# Designing a nanobody against Veg protein from Bacillota

Veg protein, the target: MPDYNAIGEIKDSLEQCVGKKIKLKANGGRKKVIEKEGILENTYPSLFIIRVDESSFSQRFTFNYADVLTKTVELTLIDDKQWNLAAK

Starting nanobody, numbered sequentially rather than by an antibody scheme: DVQLQESGGGLVQAGGSLRLSCAASGSISSMFGVGWWRQAPGKEREFVARIYSGGIIDLADSVKGRFTISIDSAENTLALQMNRLKPEDTAVYYCFALSDGLYWGQGTQVTVSS

Backbone model:
């Protein structure tokens, strides 16, 4: 059973990062790895959406928060200059 | 994998202050969120404080006005300044960080005596 506090913490932490650039690494099975850069487009009660913009279209990837807990998807924040100002 | 290590816990009288620190092996500026949860004996873990990427701060109602959360980016540490401590604040305090996954420290005991 998922750790309720852990799922809730993942959701709460991601909610304030909507609009930020992220690197997405998703494990689709043996030797099937998706690595993309995109935007955390939205969060919803049970899922979140990453938008990856291509030159002529956008792809959207949907994940549950448990996917982060199990590292089925690994997210890396790549747009966070505000951290340094806020920490002071 | 991110390693987190809490320090600064201890015994303090009610009304007193403590400052907890959490050292991280990964850059805190690259994380989605960092913060603190606590667990009192026989209770479920309780959210205490969080800083989101971008510096927005969220505090549990029970600690607003008494606790301050901050990051020292030069030292790559997260801090929790706890003032006007009450016996109800007695708990093990756990640091967390959300980066490529969710990581927890091992906890530091805070005991507030009457």
């Amino acid at each position: 059973m998922p750790d309720y506090n852990a799922i809730g913490e993942i959701k709460d932490s991601l909610e304030q990062c909507v609009g930020k650039k992220i690197k997405l690494k998703a494990n689709g099975g043996r030797k099937k790895v998706i690595e993309k850069e995109g935007i955390l487009e939205n969060t919803y009660p049970s899922l979140f959406i990453i938008r990856v913009d291509e030159s002529s279209f956008s792809q959207r990837f949907t994940f549950n928060y448990a996917d982060v807990l199990t590292k089925t998807v690994e997210l890396t924040l790549i747009d966070d200059k505000q951290w340094n100002l806020a920490a002071k | 994998d991110v390693q987190l290590q809490e320090s600064g816990g201890g015994l303090v009288q009610a009304g007193g202050s403590l400052r907890l620190s959490c050292a991280a092996s990964g850059s805190i500026s690259s994380m989605f969120g960092v913060g603190w949860w606590r667990q009192a004996p026989g209770k479920e873990r309780e959210f205490v404080a969080r800083i989101y990427s971008g510096g927005i701060i969220d505090l549990a109602d029970s600690v607003k006005g008494r606790f301050t959360i901050s990051i020292d980016s030069a030292e790559n540490t997260l801090a929790l300044q706890m003032n006007r401590l009450k016996p109800e604040d007695t708990a093990v305090y756990y640091c967390f960080a959300l980066s490529d996954g969710l990581y927890w420290g091992q906890g530091t005991q805070v005991t507030v005596s009457s």

Every structure and binding effect here is computed, not measured.

## 1. What does p.Leu102Ser do in CDR3?

Predicted affinity is far lower, so the starting design remains the baseline. The nanobody's Leu102 packs against target Ala6, Glu9 and Ile10, whereas the serine candidate has no reliable pose. A small polar group probably cannot cover this partly hydrophobic helix face.

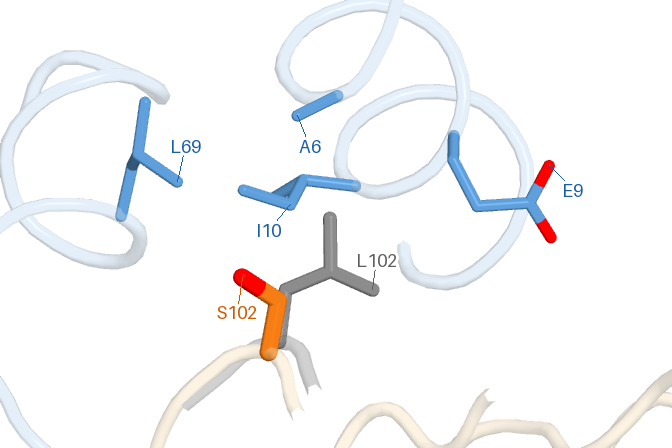
The p.Leu102Ser site with target Ala6, Glu9, Ile10 and Leu69, with the old side chain gray, the new one orange and target residues blue. Throughout, dashed lines are the polar contacts of just the one model drawn; the text follows the consensus of the predictions, so the two can differ.

## 2. How does p.Ile28Asn fare in CDR1?

It is predicted to boost binding and becomes the baseline. Ile28 rests on target Trp83, while the backbone of Asn28 hydrogen-bonds to target Asn84. The pose shifts, bringing nanobody Ala24 and Asn76 to target Leu85, and Ser30 to target Leu77. The gain may reflect this rearrangement more than the new side chain.

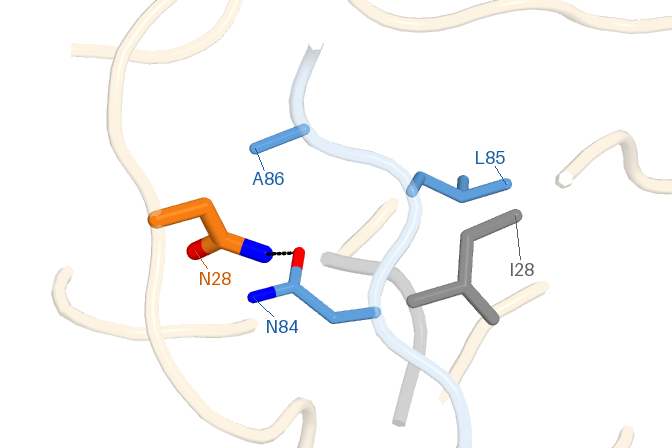
The p.Ile28Asn site near target Asn84, Leu85 and Ala86, with the old binder laid onto the new pose.

## 3. What follows from p.Leu98His in CDR3?

Predicted affinity is lower, and leucine stays. Histidine keeps leucine's packing on target Ile10, Ser13 and Leu14 and adds a hydrogen bond to Ser13, but nanobody Arg50 stops packing on target Asp12. The bond may not repay the cost of burying a polar ring beside hydrophobic residues.

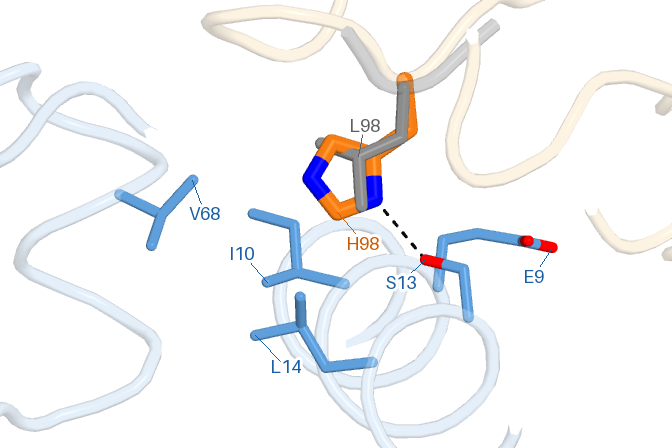
The p.Leu98His site with target Ile10, Ser13 and Leu14.

## 4. What does a larger ring, p.Phe32Trp, do in CDR1?

The mutation is predicted to weaken binding and is dropped. Phe32 sits among target Leu14, Cys17, Ile22, Leu75, Thr76 and Leu77. Tryptophan trades Thr76 for Leu40 and hydrogen-bonds to Leu75's backbone, while nanobody Asn76 loses its bond to target Leu85. The contacts alone do not explain the loss; the larger ring may fit less comfortably.

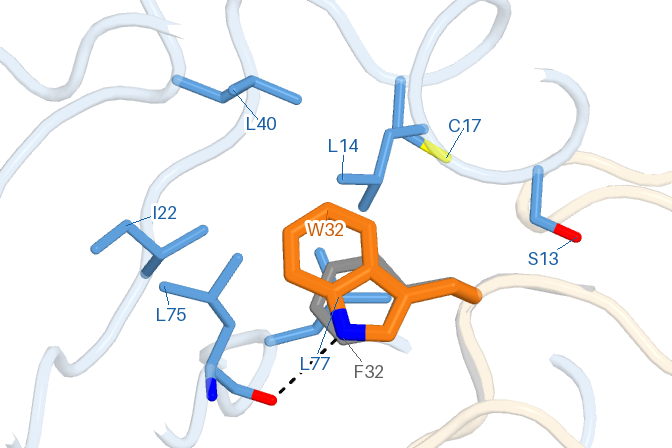
The p.Phe32Trp site with target Leu14, Cys17, Ile22, Leu40, Leu75 and Leu77.

## 5. How do p.Arg50His in CDR2 and p.Asp100Gly in CDR3 act together?

They are predicted to diminish binding sharply, and neither is kept. Arg50's salt bridges to target Glu9 and Asp12 give way to histidine hydrogen bonds with Glu9 and Ser13. Gly100 forms a backbone bond with target Leu75, but forfeits aspartate's salt bridge to target Lys71. Lost charge pairing is a plausible cause, though this candidate cannot apportion it.

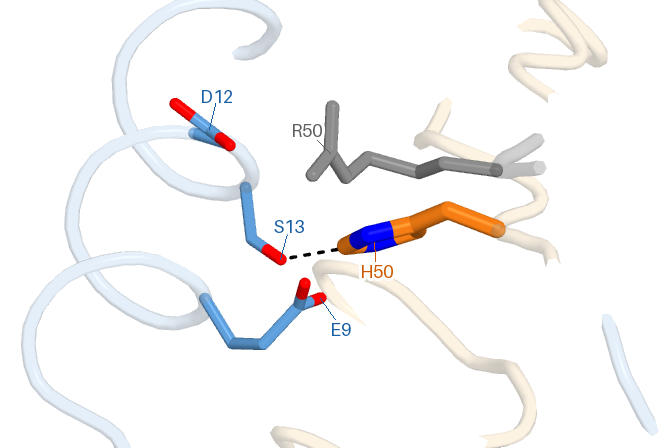
The p.Arg50His site with target Glu9, Asp12 and Ser13.

## 6. What happens when p.Leu98Val shortens a CDR3 side chain?

Predicted affinity is lower, leaving the baseline unchanged. Valine still touches target Ser13 but loses Ile10 and Leu14. Being hydrophobic is apparently insufficient without leucine's reach.

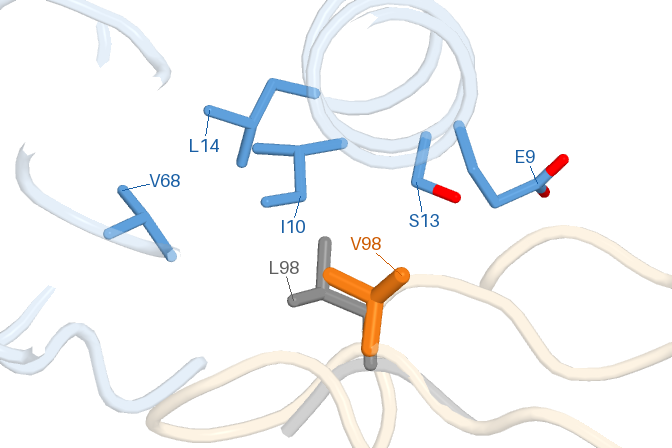
The p.Leu98Val site with target Ile10, Ser13 and Leu14.

## 7. What comes of pairing p.Tyr52Glu with p.Ser53Phe in CDR2?

The pair is predicted to weaken binding greatly and is discarded. In the baseline, Tyr52 lies against target Ser13 and Gln16, and Ser53 hydrogen-bonds to target Asp80. This candidate cannot be placed with confidence. A new negative charge near an acidic helix could be responsible, as could a bulky ring replacing serine.

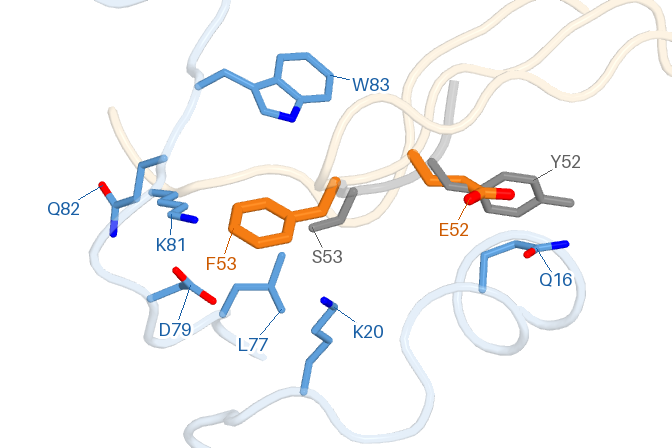
The p.Tyr52Glu and p.Ser53Phe sites with target Gln16, Lys20, Gln82 and Trp83.

## 8. What does a flexible side chain, p.Phe32Met, do in CDR1?

This candidate is predicted to diminish binding, so phenylalanine remains. Methionine keeps target Cys17, Leu75 and Leu77 but loses Leu14, Ile22 and Thr76, and nanobody Leu98 also lets go of target Ser13 and Leu14. Taken with tryptophan, this suggests a pocket suited to phenylalanine's size and shape.

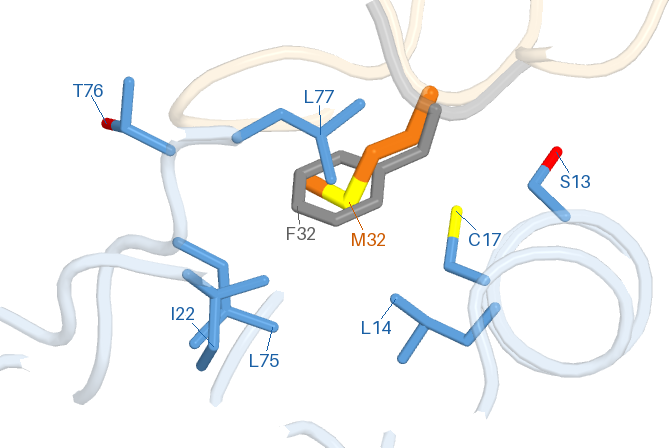
The p.Phe32Met site with target Leu14, Cys17, Ile22, Leu75, Thr76 and Leu77.

## 9. Does the isomer swap p.Leu98Ile matter in CDR3?

It does: predicted affinity is lower, and the swap is dropped. Isoleucine packs on target Glu9 and Ile10, giving up Ser13 and Leu14. Since histidine and valine also fall short, the site seems to favor both leucine's nonpolar character and its branching pattern.

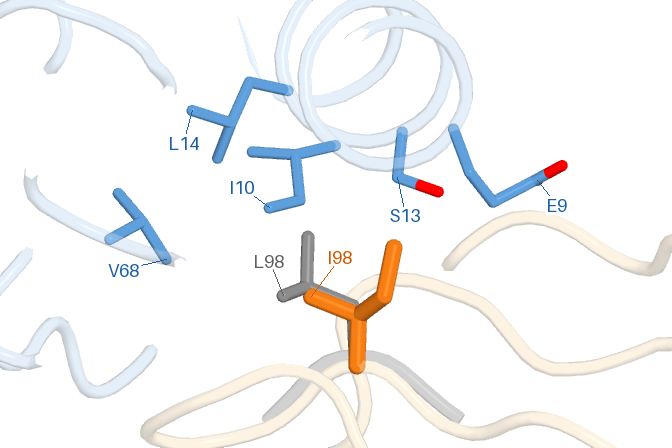
The p.Leu98Ile site with target Glu9, Ile10, Ser13 and Leu14.

## 10. What does removing a CDR2 ring with p.Tyr52Ala do?

It is predicted to strengthen binding and joins Asn28 in the new baseline. Alanine gives up tyrosine's contact with target Ser13 but keeps Gln16. The backbones of nanobody Ala52 and Ser53 now hydrogen-bond to target Gln82, Ser53 meets target Lys20, and Arg50 packs on target Ser13. A small, neutral residue may let its neighbors settle closer.

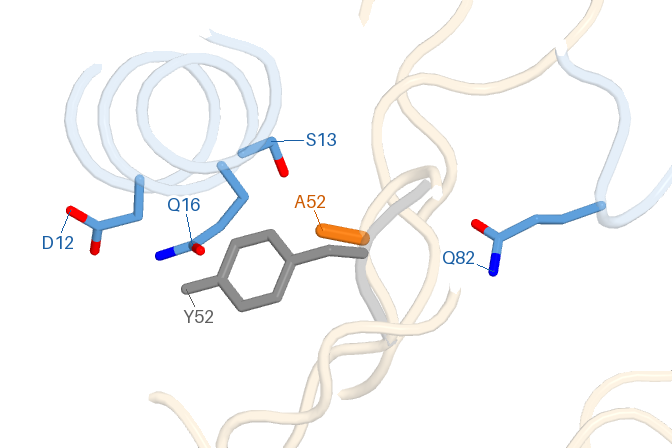
The p.Tyr52Ala site with target Asp12, Ser13, Gln16 and Gln82.

## 11. How do p.Met31Val in CDR1 and p.Gly54Asn in CDR2 fare?

Predicted affinity is about the same, so the baseline stands. Both original residues only graze the target. Val31 packs on target Trp83 and Asn54 hydrogen-bonds to target Gln16, but nanobody Ala52 loses its bond to target Gln82, and Arg50 and Ser53 lose some packing. Gains and losses may cancel.

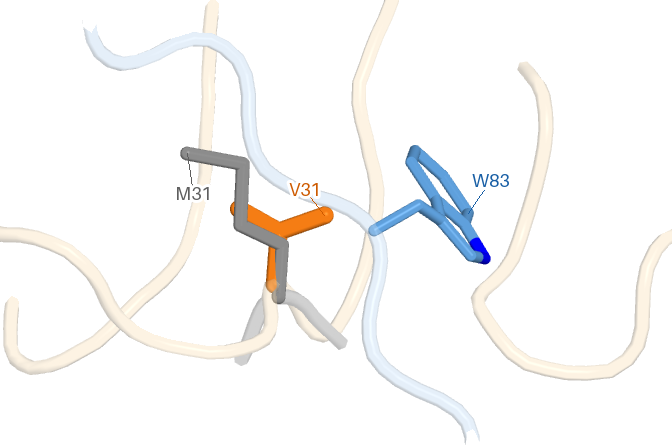
The p.Met31Val site beside target Trp83.

## 12. What is the effect of p.Arg50Tyr in CDR2?

Predicted affinity is much lower, and arginine is retained. Arg50 pairs with target Glu9 and Asp12 and packs on Asp12 and Ser13; with tyrosine, no dependable pose emerges. A neutral ring cannot form those salt bridges, which probably anchor the loop.

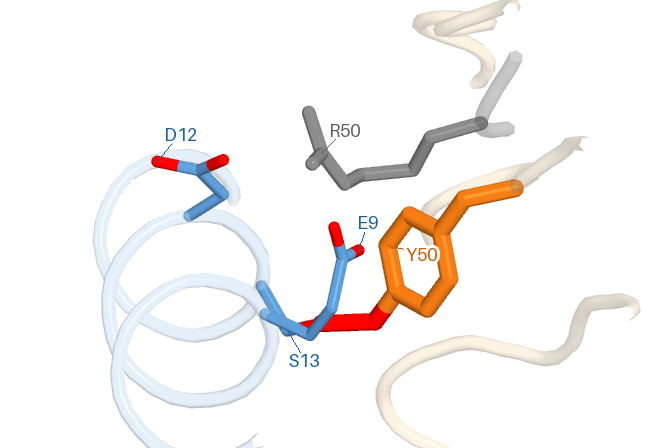
The p.Arg50Tyr site with target Glu9, Asp12 and Ser13.

## 13. What does p.Arg50His do by itself?

It is predicted to weaken binding severely and is set aside. The model finds no trustworthy arrangement, even with nanobody Asp100 intact. Histidine is shorter than arginine and mostly uncharged at neutral pH, so it is probably a poor partner for target Glu9 and Asp12.

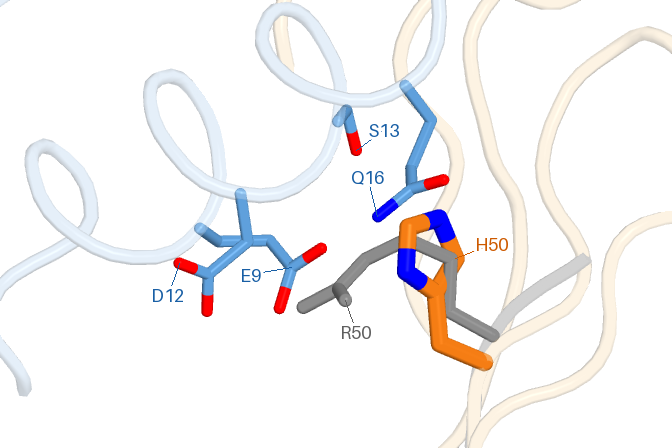
The p.Arg50His site with target Glu9, Asp12, Ser13 and Gln16.

## 14. What happens when the reversion p.Asn28Ile accompanies p.Gly33Ala in CDR1?

Predicted affinity is higher, and both enter the baseline. Asn28 had come to rest on target Ala86, whereas Ile28 only brushes target Trp83. Ala33 packs on target Ser13, which glycine scarcely reached. The pose shifts: nanobody Ser29 engages target Trp83 and framework Arg45 meets target Met1, while Ala52 loses its bond to target Gln82. The added methyl may fill a gap, but neither mutation can be credited alone.

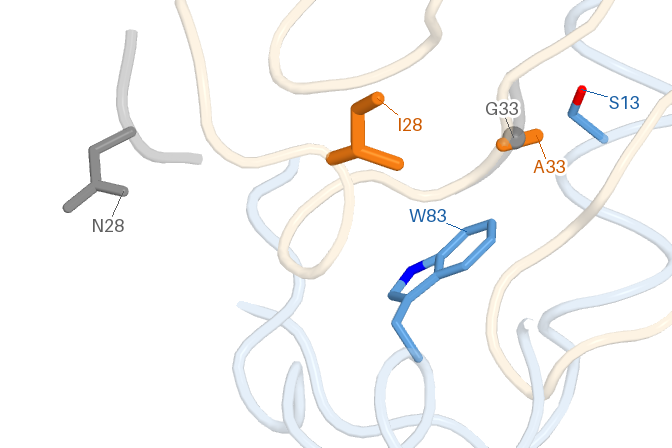
The p.Asn28Ile and p.Gly33Ala sites with target Ser13 and Trp83, with the old binder laid onto the new pose.

## 15. How does p.Arg50Lys, which keeps the charge, fare in CDR2?

Lysine is predicted to diminish binding greatly and is not adopted. It retains the salt bridge to target Glu9 and hydrogen-bonds to Ser13, but loses Asp12. Nanobody Ala33 also leaves target Ser13. Charge alone seems insufficient: arginine's broad guanidinium group can span both acids, as no replacement tried is seen to do.

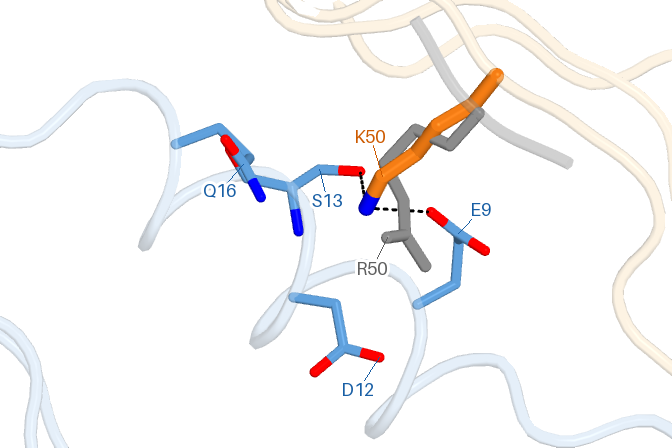
The p.Arg50Lys site with target Glu9, Asp12, Ser13 and Gln16.

## 16. What do p.Ser53Val in CDR2 and p.Phe96Lys in CDR3 do together?

Predicted affinity is far lower, so both are dropped. Ser53 packs on target Lys20 and Trp83, and Phe96 on target Glu9, but the mutant has no credible pose. Although lysine might seem a natural partner for glutamate, losing the ring could be costly, or valine could crowd its site. Their effects cannot be separated.

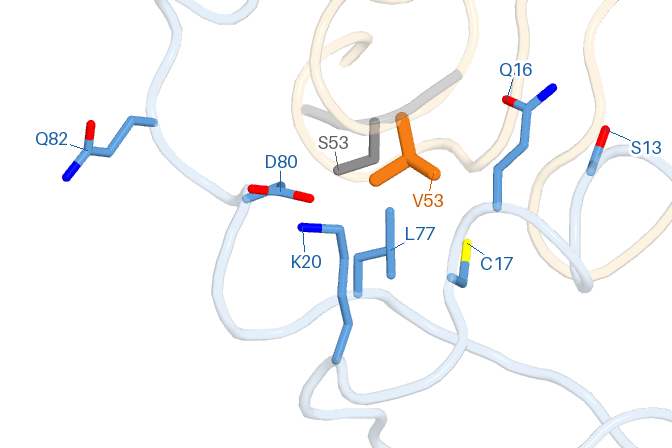
The p.Ser53Val site with target Gln16, Lys20 and Gln82.

## 17. What does p.Gly54Thr bring to CDR2?

Predicted binding is essentially unchanged, and glycine stays. Where glycine hardly touches the target, threonine hydrogen-bonds to the backbone of target Gln16. However, nanobody Ser53 leaves target Lys20, and Arg45 leaves target Met1 and Pro2, perhaps offsetting the new bond.

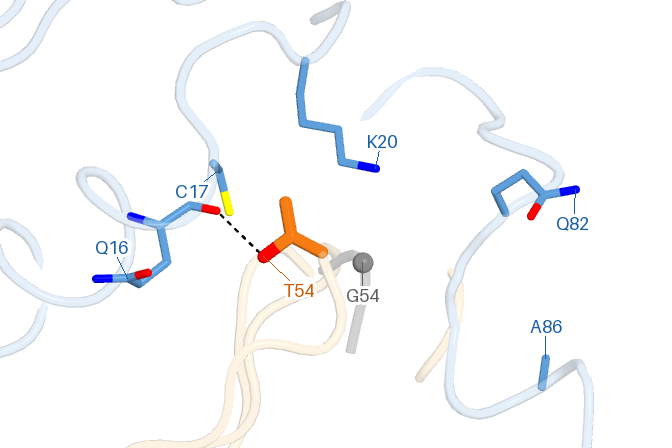
The p.Gly54Thr site with target Gln16, Lys20, Gln82 and Ala86.

## 18. What does an added charge, p.Ser29Asp, do in CDR1?

It leaves predicted affinity about level and is not carried forward. Aspartate keeps serine's backbone bond to target Trp83 and exchanges packing on that residue for a hydrogen bond to target Asn84. Nanobody Arg45 again loses target Met1 and Pro2. The trade appears roughly even.

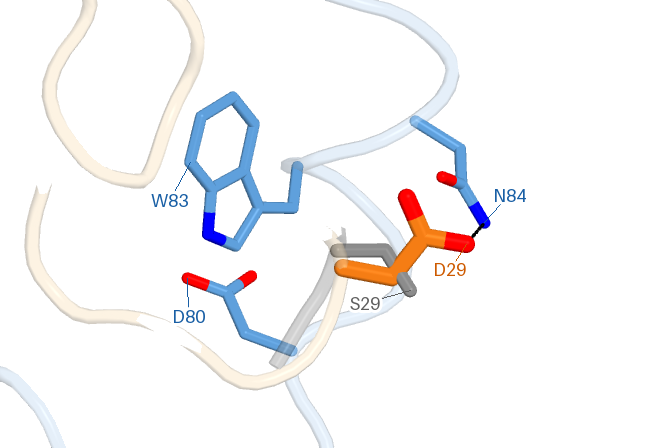
The p.Ser29Asp site with target Asp80, Trp83 and Asn84.

## 19. And what about a ring there, p.Ser29Phe?

Predicted affinity barely moves, so serine remains. Phenylalanine preserves both the packing and the backbone bond with target Trp83. Serine, aspartate and phenylalanine all make that bond, suggesting that the main chain matters more here than the side chain.

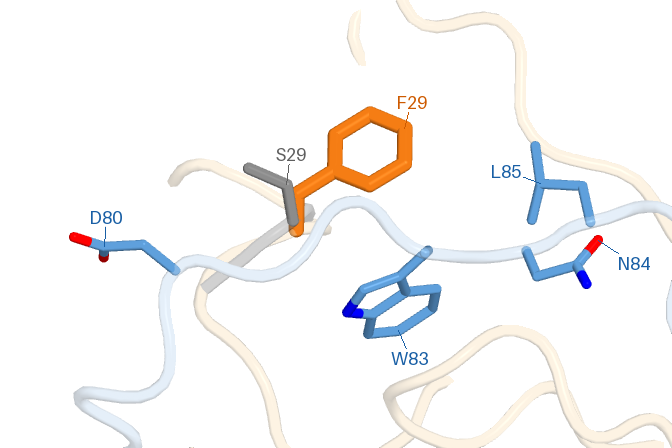
The p.Ser29Phe site with target Asp80, Trp83, Asn84 and Leu85.

## What does Veg want from a binder?

The best design is candidate 14: DVQLQESGGGLVQAGGSLRLSCAASGSISSMFAVGWWRQAPGKEREFVARIASGGIIDLADSVKGRFTISIDSAENTLALQMNRLKPEDTAVYYCFALSDGLYWGQGTQVTVSS

It differs from the start only by p.Gly33Ala and p.Tyr52Ala, since position 28 returns to isoleucine. Its predicted affinity is far higher than the starting design's, and its interface is modelled with confidence.

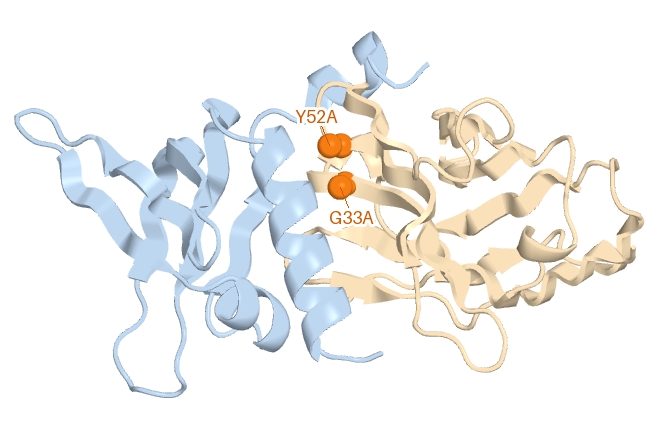
The whole final complex, with the target pale blue, the binder pale orange and side chains that differ from the start as orange spheres.

The predictions favor arginine at nanobody position 50, bridging target Glu9 and Asp12, and phenylalanine at 32, filling the hydrophobic pocket around target Leu14, Ile22, Leu75 and Leu77. They favor leucine at 98, against target Ile10 and Leu14, and at 102, against target Ala6 and Ile10. Alanine suits position 52 beside target Gln16, and may suit 33 beside target Ser13, although that mutation is never tested alone.

The final model also has nanobody Ser29 and Met31 holding target Trp83 through backbone bonds, Ser53 against target Lys20 and Trp83, Phe96 on target Glu9, and Asp100 paired with target Lys71. Positions 53, 96 and 100 change only within unfavorable pairs, so keeping them is prudent but their individual importance is uncertain. Positions 29 and 54 appear tolerant.

The predictions argue against replacing Arg50, even with lysine, resizing Phe32, reshaping Leu98, or putting small polar serine at 102. Nor do they reward an extra hydrogen bond that comes at the expense of fit.